Side-chain replacements in an antibody Fv modelled against a gamma-glutamylcyclotransferase

The target is a gamma-glutamylcyclotransferase from Campylobacterota, or possibly one domain of it: MRKEYLFVYGTLKRDFNHPMHKILEKYALFAGEGFVYGKLYKISWYPGLKLSLHKKDKVYGEVYLLKNPKKVFEILDRYEECSKRFSVKEYKRVKIYISTPRIKLKGWIYKYIKKTSANLRINSGVF

The starting Fv, with VH and VL each numbered sequentially, is: VH: QVQLVQSGAEVKKPGASVKVSCKASGYTQTFFYMHWVRQAPGQGLEWIGKIFFENGSTHFNQKFEDRATLTVDRSTSTVYMELSSLRSEDTAVYYCAKEENGALAYWGQGTTVTVSS VL: DIQMTQSPSSLSASVGDRVTITCRTSGNVNNLVAWYQQKPGKAPKLLIYNAKNLQDAVPSRFSGSGSGTDYTLTISSLQPEDFATYYCQHGRRRPYTFGGGTKVEIK

The two are predicted to dock like this:
Amino acid sequence: MRKEYLFVYGTLKRDFNHPMHKILEKYALFAGEGFVYGKLYKISWYPGLKLSLHKKDKVYGEVYLLKNPKKVFEILDRYEECSKRFSVKEYKRVKIYISTPRIKLKGWIYKYIKKTSANLRINSGVF
Amino acid sequence: QVQLVQSGAEVKKPGASVKVSCKASGYTQTFFYMHWVRQAPGQGLEWIGKIFFENGSTHFNQKFEDRATLTVDRSTSTVYMELSSLRSEDTAVYYCAKEENGALAYWGQGTTVTVSS
Amino acid sequence: DIQMTQSPSSLSASVGDRVTITCRTSGNVNNLVAWYQQKPGKAPKLLIYNAKNLQDAVPSRFSGSGSGTDYTLTISSLQPEDFATYYCQHGRRRPYTFGGGTKVEIK
């Protein structure tokens, strides 16, 4: 069986305690801390990530090993679409390299696909 | 190899503040949490909060949020915990601990804080 | 808050005995359970992380098991250096609470 990983950097993190985190409780295992190369922005009460090729740009988050990837993505993909005003898609799920303390691994993230403003950047890379 | 060395014992009066330091060495990368845990005499372990070493982001046990402050000085590899408005029930050994894999893998030696009138 | 109910609070055992300590959680902690050993006057030492993974340099007589809300630390053959107090801790969400401890004493 192929291992599938999800990187979360915003409201799905364990300490944020958003109700949708219950999907990760049921269908995933926490696999540690990590980061991806990107810029983090405040969108509203939730953040958005833009990928970056610059090694100085880091977004920190949590890595989850998915026990049931199809179920998780069925729910989370719908959540990312249905919870937005005007039925406008704001996120796209992509597979990228995630840096962890021990290894790099290939896993999924929800990157923000709308325009962002530099003055809304979260420079710490931590939501 | 990771080592955490804490500042020495403190004796304080009620209402005072205490600041405990924790100097880290032997780590290879900076994206980790440092936690603070205390143990009152004859009691179990109580989680206080954590700080992200790389950028100083903090998270607290709500019980301590109004009185605890965590800071990091990356130039000296030192994390600080300050607890204000001390009471006798704050008498405890205070530990710093470095997280790995979601658990507290490395611990400081502890700092005894005694609060007495 | 997620509570960690650890049992027993103390036990007496002989060298060579199999020792079992349990933690029950008030909510699902998704295998984010750690076990620590503490000797008097010393800091805790990590034994097990993620419910069943042995920390580096910890003897193989220590093992962890469980899932959901029920977790167990087992010492397969107790050694003289294993007389200590043992704590479980969850890492699911803050506060990351500890169990009340289990003191393992010589019989």
């Amino acid at each position: 069986m192929r291992k599938e990983y999800l990187f979360v950097y915003g409201t799905l993190k364990r300490d944020f305690n958003h109700p949708m985190h219950k999907i990760l409780e049921k269908y995933a295992l926490f696999a540690g801390e990590g980061f991806v190369y990107g810029k983090l922005y405040k969108i509203s009460w939730y953040p958005g990530l833009k990928l970056s090729l610059h090694k100085k740009d880091k977004v920190y988050g949590e890595v989850y090993l998915l026990k049931n990837p199809k179920k998780v993505f069925e729910i989370l993909d719908r959540y990312e679409e249905c919870s937005k005003r005007f039925s406008v898609k704001e996120y796209k799920r992509v597979k990228i390299y995630i840096s962890t303390p021990r290894i790099k691994l290939k896993g999924w993230i929800y990157k923000y696909i709308k325009k962002t403003s530099a003055n809304l950047r979260i420079n710490s890379g931590v939501f | 190899q990771v080592q955490l060395v804490q500042s020495g014992a403190e004796v304080k009066k009620p209402g005072a503040s205490v600041k405990v330091s924790c100097k880290a060495s032997g780590y290879t990368q900076t994206f980790f949490y440092m936690h603070w845990v205390r143990q009152a005499p004859g009691q179990g372990l109580e989680w206080i909060g954590k700080i992200f070493f790389e950028n100083g982001s903090t998270h607290f046990n709500q019980k301590f949020e109004d009185r605890a402050t965590l800071t990091v000085d990356r130039s000296t590899s030192t994390v600080y915990m300050e607890l204000s408005s001390l009471r006798s029930e704050d008498t405890a050994v205070y530990y710093c601990a470095k997280e790995e894999n979601g658990a507290l893998a490395y611990w400081g030696q502890g700092t005894t804080v005694t609060v007495s009138s | 808050d997620i509570q960690m109910t650890q049992s027993p609070s103390s036990l007496s055992a002989s060298v060579g005995d199999r020792v079992t300590i349990t933690c029950r959680t008030s909510g699902n902690v998704n295998n984010l359970v750690a076990w620590y050993q503490q000797k008097p006057g010393k800091a805790p030492k990590l034994l097990i992380y993620n419910a069943k993974n042995l920390q580096d340099a910890v003897p193989s007589r220590f093992s962890g098991s469980g899932s959901g809300t029920d977790y167990t630390l087992t010492i397969s053959s107790l050694q003289p250096e294993d007389f200590a107090t043992y704590y479980c801790q969850h890492g699911r969400r803050r506060p990351y609470t500890f169990g009340g401890g289990t003191k393992v004493e010589i019989k």

All structures and changes in binding described here are computational predictions rather than observations.

The first round makes the replacement VL Asn31Arg in CDR-L1, where the asparagine rests against target Leu29. The variant is predicted to be the stronger binder and becomes the incumbent. The arginine keeps that contact, and its long aliphatic stem may cover the leucine well enough to offset a new proximity to the like charge of target Lys67.

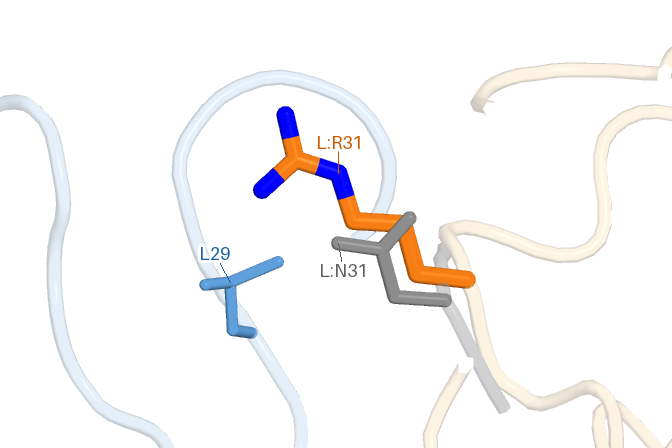
VL Asn31Arg beside target Leu29, with the old side chain gray, the new one orange and target residues blue. Here and below, any dashes link polar atoms that lie close in one sampled model; the description keeps to bonds found in a majority of the models.

VL Tyr96Trp alters a CDR-L3 residue that hydrogen-bonds to target Asp15. The predicted result is a large setback, and the incumbent stands. No reliable bound arrangement emerges, so one can only infer that the bulkier indole fits poorly and cannot stand in for the tyrosine hydroxyl.

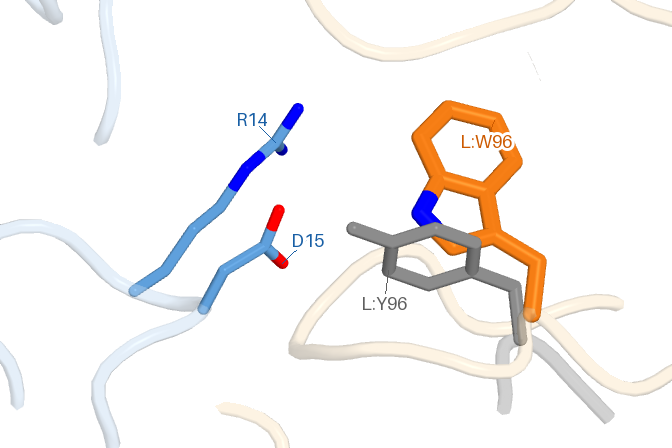
VL Tyr96Trp with target Arg14 and Asp15.

The next round combines VL Leu32Ile + VL Arg93Ile, whose original residues lie against target Phe30 and Asn17, respectively. The pair is computed to be favorable and is carried forward. Each isoleucine keeps its predecessor's partner, while VH Glu100 and VL Asp56 gain salt bridges to target Arg102. Those bridges may contribute, but neither replacement can be credited alone.

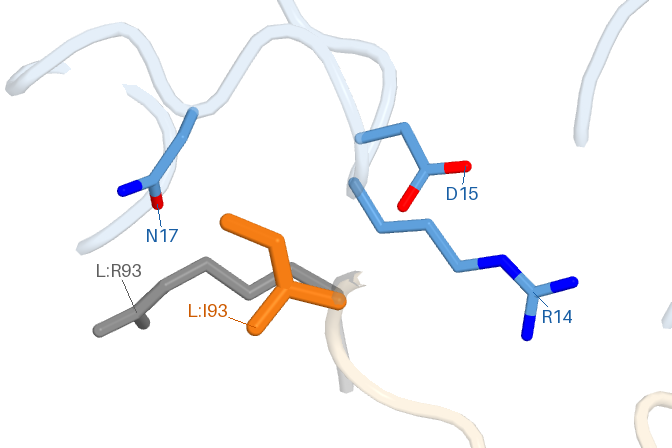
VL Arg93Ile with target Arg14, Asp15 and Asn17.

VL Arg92Phe + VL Arg94Val exchanges two CDR-L3 arginines. The former hydrogen-bonds to target Asn17 and the Arg14 backbone and pairs with Glu25, while the latter forms a salt bridge and a backbone hydrogen bond with target Asp15. The modelled hold on the target loosens sharply, and the pair is discarded. The phenylalanine lies against target Arg14 and His21, the valine only grazes Asp15, and the bridges to Arg102 disappear. VL Asn28 gains a hydrogen bond to target Glu25, but this probably cannot repay the lost charge pairing.

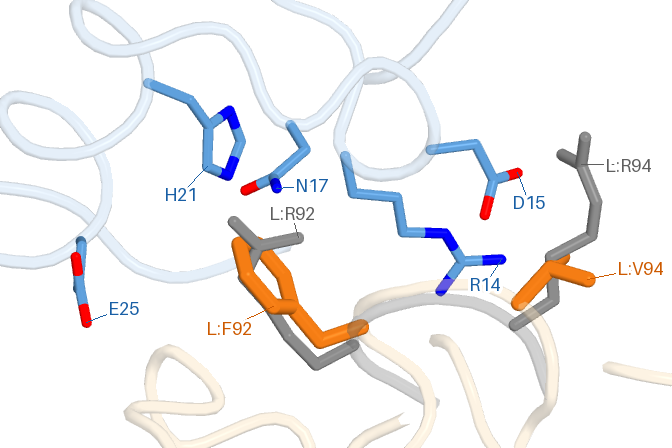
VL Arg92Phe + VL Arg94Val with target Arg14, Asp15, Asn17, His21 and Glu25.

VL Asn30Arg lengthens a CDR-L1 side chain that sits against target Glu25. Predicted binding suffers severely, so the asparagine stays. The model settles on no dependable complex. Although arginine would complement the glutamate's charge, it may be too large for this site.

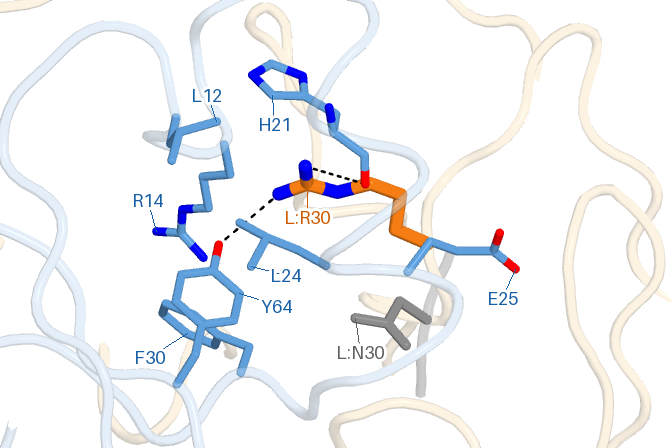
VL Asn30Arg with target residues including His21, Leu24, Glu25 and Phe30.

VL Asn30Asp gives the same position, beside target Glu25, an acid of nearly unchanged size. This variant is predicted to be a weaker binder than the incumbent and is dropped. The aspartate still touches Glu25, and VH Phe52 loses contact with target Val126. Repulsion between the carboxylates is a plausible cause; taken with the arginine result, it suggests a preference for a small, neutral residue.

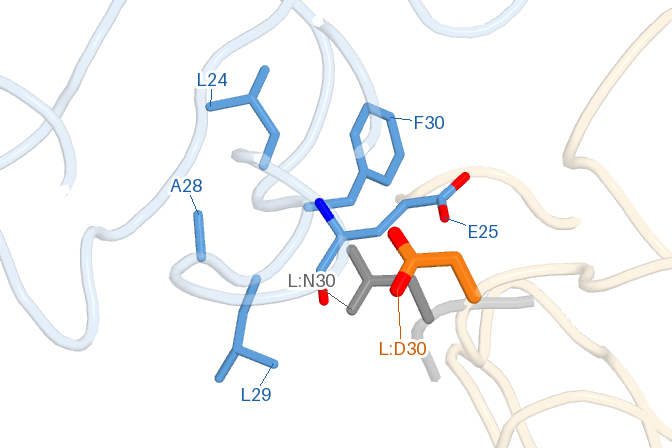
VL Asn30Asp with target Leu24, Glu25, Ala28, Leu29 and Phe30.

In CDR-H3, VH Asn101Val replaces a residue that only skims target Phe30, Ala31 and Gly32. The model predicts an improvement, and the valine joins the incumbent. It settles against target Ala31 and Gly32, probably because a compact nonpolar group suits this stretch of strand, whose side chains offer an amide no hydrogen-bonding partner.

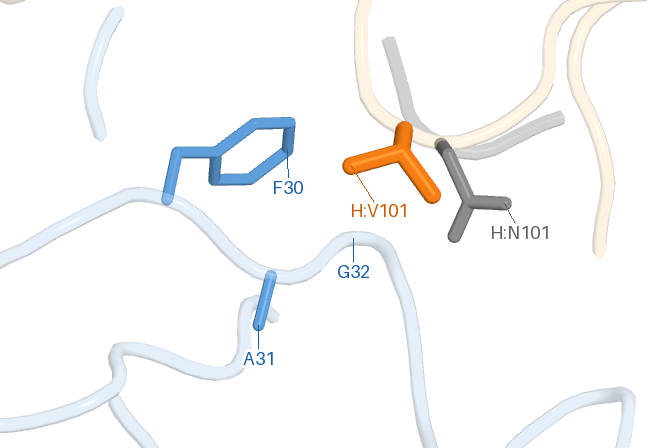
VH Asn101Val with target Phe30, Ala31 and Gly32.

VH Asn55Ala shortens a CDR-H2 residue that, in the incumbent, makes only glancing contact with target Ser124 and Val126. The computed effect is favorable, and the replacement is kept. Alanine touches the same residues just as lightly, so the contacts do not explain the gain.

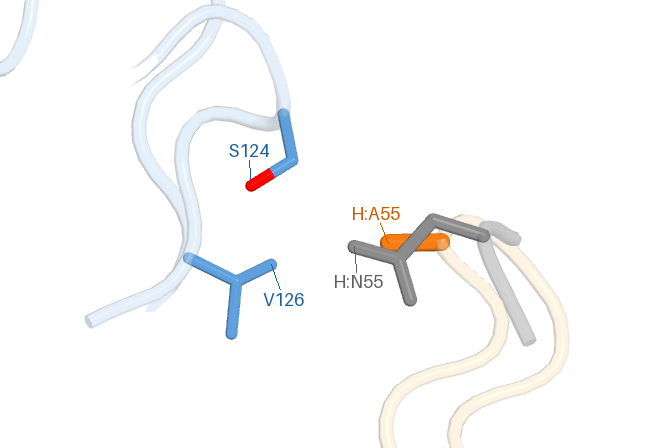
VH Asn55Ala with target Ser124 and Val126.

VH Val101Asn restores the original amide where the valine now lies against target Phe30, Ala31 and Gly32. The predicted grip loosens, and the valine is retained. The asparagine again scarcely reaches these residues, supporting the inference that close nonpolar packing matters here.

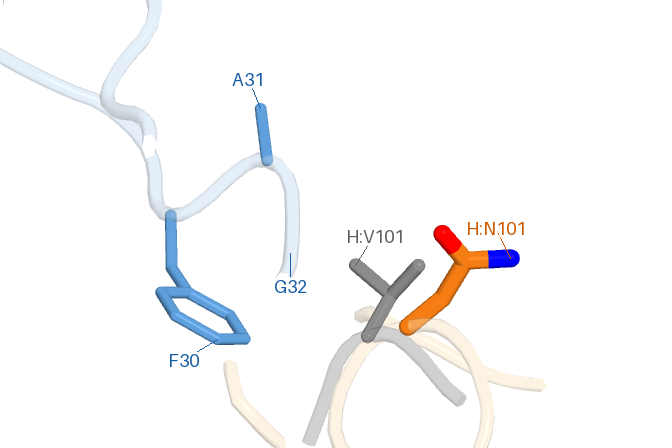
VH Val101Asn with target Phe30, Ala31 and Gly32.

VH Ser57Asn enlarges a CDR-H2 residue that just reaches target Val126. Modelled binding is essentially unaffected, and the serine remains. The asparagine makes fuller contact with Val126, but a polar group against a hydrocarbon side chain presumably earns little.

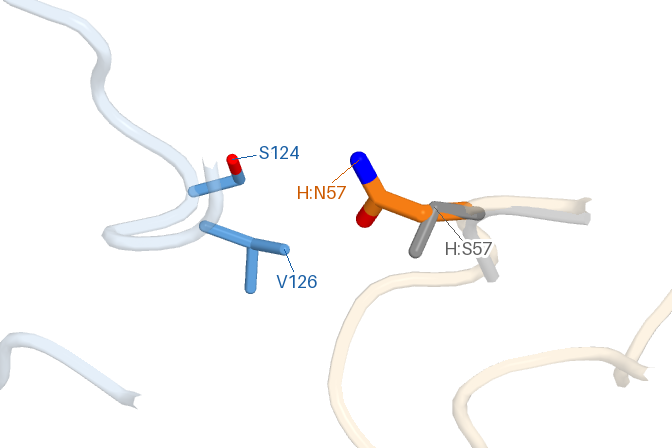
VH Ser57Asn with target Ser124 and Val126.

VL Asn50Met + VL Gly91Trp changes a CDR-L2 residue that hydrogen-bonds to the backbone of target Phe30 and a CDR-L3 residue whose own backbone bonds to target Arg14. The variant is predicted to be much the weaker binder and is set aside. Methionine touches Phe30 without the hydrogen bond, while tryptophan preserves the bond to Arg14. VH Phe31 and VH Val101 lose contact with target Glu33 and Ala31, respectively. The missing bond, displacement by the added bulk, or both could be responsible.

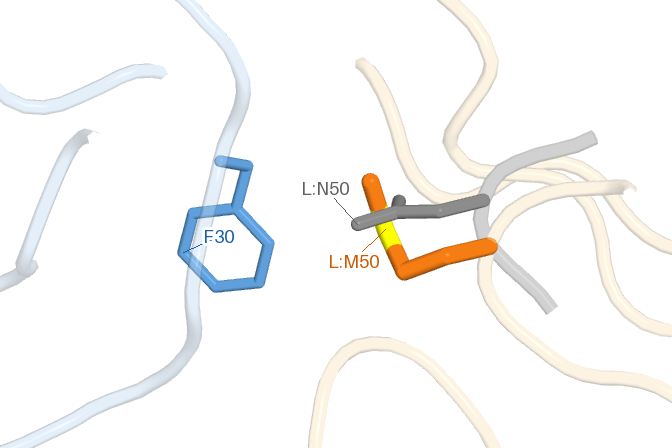
VL Asn50Met with target Phe30.

VH Phe31Tyr + VH Glu99Val follows. The CDR-H1 phenylalanine covers target Glu33, Gly34, Phe35, Tyr60, Thr100 and Pro101, and the CDR-H3 glutamate pairs with target Arg14 while lying near the like charge of Glu33. The prediction is a setback, leaving the incumbent in place. Tyrosine keeps most of the packing and bonds to the backbone of target Thr100, but the valine hardly reaches Glu33 and forms no salt bridge. VH Val101 gains a backbone hydrogen bond to Glu33, whereas VH Tyr33 loses contact with it and VL Asn30 loses its bond to the target Ala28 backbone. The missing salt bridge is a likely cost, though it is not tested alone.

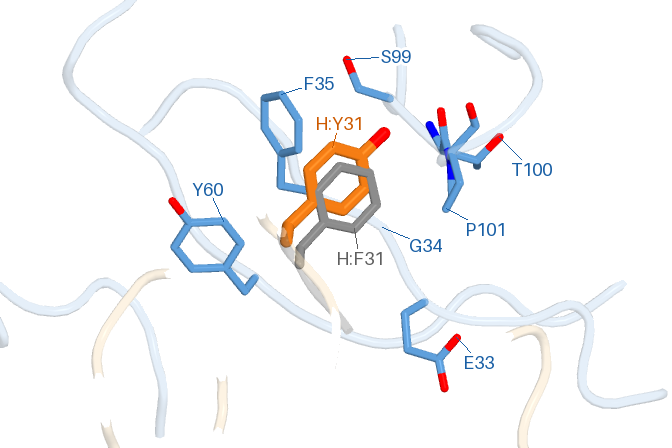
VH Phe31Tyr with target residues including Phe35, Tyr60, Thr100 and Pro101.

VL Ile93Leu substitutes an isomer for the residue lying against target Asn17. It has no appreciable predicted effect, and isoleucine is kept. Leucine touches target Asp15 as well as Asn17, suggesting that the exact branching matters little.

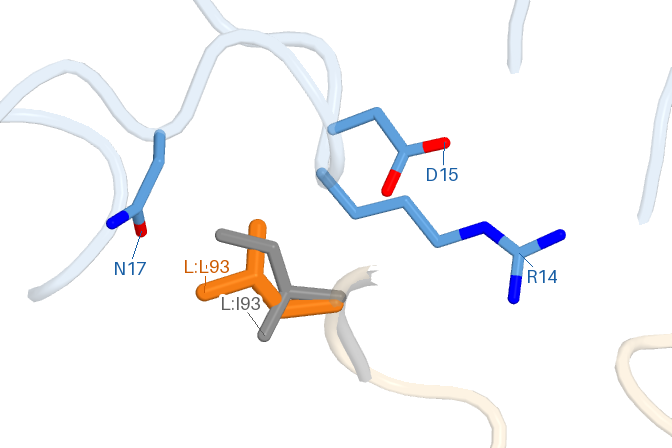
VL Ile93Leu with target Arg14, Asp15 and Asn17.

VH Gly102Asp + VL Ile93Thr alters a CDR-H3 glycine that brushes target Arg14 and Phe30, together with the isoleucine beside target Asn17. The computed hold loosens greatly, and neither replacement is adopted. No trustworthy complex is obtained. The aspartate may crowd a site that only glycine fits, but the smaller, more polar threonine cannot be excluded as a cause.

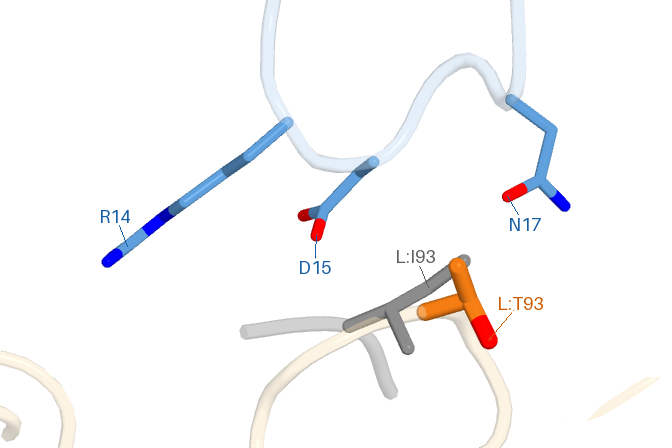
VL Ile93Thr with target Arg14, Asp15 and Asn17.

VL Arg92Lys + VL Tyr96Leu replaces the arginine that engages target Arg14, Asn17, His21 and Glu25, and the tyrosine bonded to target Asp15. Predicted binding suffers, and the incumbent is unchanged. Lysine keeps the Glu25 salt bridge but not the other contacts, and leucine finds no stable partner. Hydrogen bonds from the guanidinium, the hydroxyl or both therefore seem to matter.

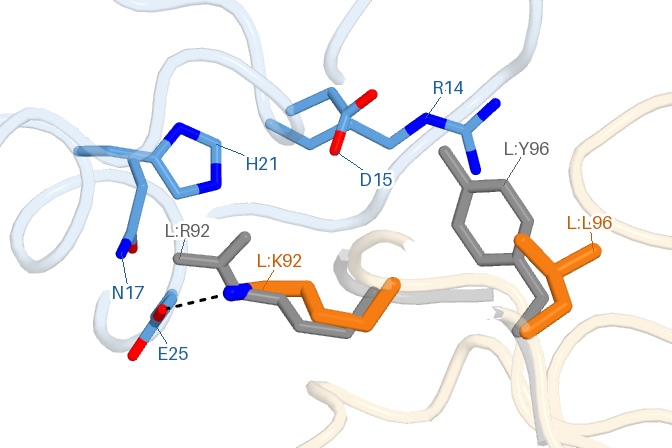
VL Arg92Lys + VL Tyr96Leu with target Arg14, Asp15, Asn17, His21 and Glu25.

VH Phe52Gly removes a CDR-H2 ring that lies against target Tyr60 and Val126. The variant is modelled as the weaker binder and is not kept. Glycine makes no lasting contact, although VH Ala55 and VH Ser57 now meet Tyr60 and Val126, and VH Glu54 pairs with target Lys58. These contacts apparently cannot replace the ring, particularly as VH Lys50 loses its salt bridge to target Asp15 and VH Val101 leaves target Gly32.

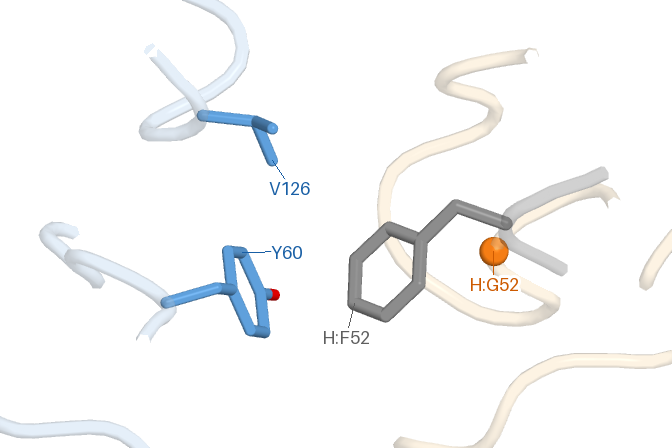
VH Phe52Gly with target Tyr60 and Val126.

VH Glu99Tyr + VH Val101Asn changes both the glutamate paired with target Arg14 and the valine against target Phe30, Ala31 and Gly32. The predicted outcome is a large setback, and the incumbent stands. Tyrosine hydrogen-bonds to target Arg14 and Glu33, but the asparagine makes only faint contacts. VH Phe31 and VH Tyr33 lose Glu33, and VL Asn50 loses its bond to the Phe30 backbone. Because the asparagine alone is less damaging, the tyrosine probably adds a cost through its bulk or the lost salt bridge.

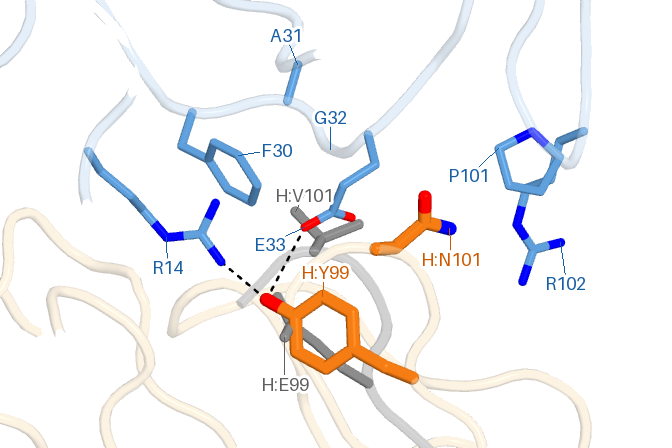
VH Glu99Tyr + VH Val101Asn with target residues including Arg14, Phe30, Ala31, Gly32 and Glu33.

The best design overall carries VH Asn55Ala + VH Asn101Val + VL Asn31Arg + VL Leu32Ile + VL Arg93Ile. It has a confidently modelled interface and is predicted to bind far better than the starting Fv.

Its sequence is: VH: QVQLVQSGAEVKKPGASVKVSCKASGYTQTFFYMHWVRQAPGQGLEWIGKIFFEAGSTHFNQKFEDRATLTVDRSTSTVYMELSSLRSEDTAVYYCAKEEVGALAYWGQGTTVTVSS VL: DIQMTQSPSSLSASVGDRVTITCRTSGNVNRIVAWYQQKPGKAPKLLIYNAKNLQDAVPSRFSGSGSGTDYTLTISSLQPEDFATYYCQHGRIRPYTFGGGTKVEIK

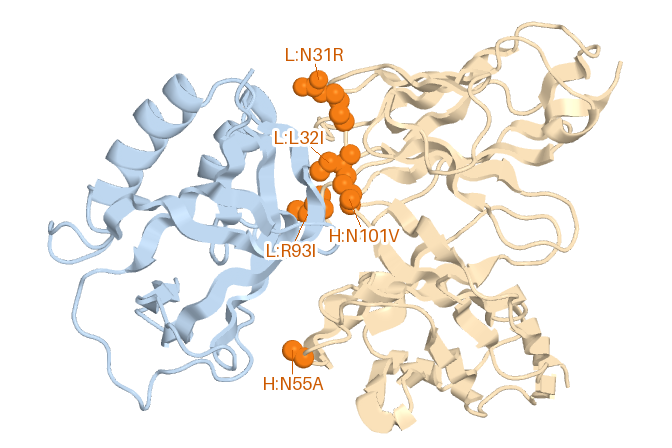
The final complex, with the target pale blue, the binder pale orange and side chains that differ from the start as orange spheres.

Against this target, the predictions favor preserving a polar network around its Arg14, Asp15, Asn17 and Glu25. That network draws on arginines at VL 92 and 94, tyrosine at VL 96, lysine at VH 50 and glutamate at VH 99, although much of the evidence comes from paired replacements. Aromatic rings at VH 31 and 52 cover the patch around target Tyr60. Along the target strand from Leu29 to Gly32, the predictions favor arginine at VL 31 and a compact nonpolar valine at VH 101, with VL Ile32 packing alongside and VL Asn50 bonding to the backbone. Alanine is preferred to asparagine at VH 55, and either isoleucine or leucine serves at VL 93.

The predictions argue against arginine or aspartate in place of the neutral VL Asn30, against tryptophan at VL 96, and against removing the ring at VH 52. Less certainly, they discourage enlarging VL Gly91 or VH Gly102, or trading the network's salt bridges for uncharged contacts.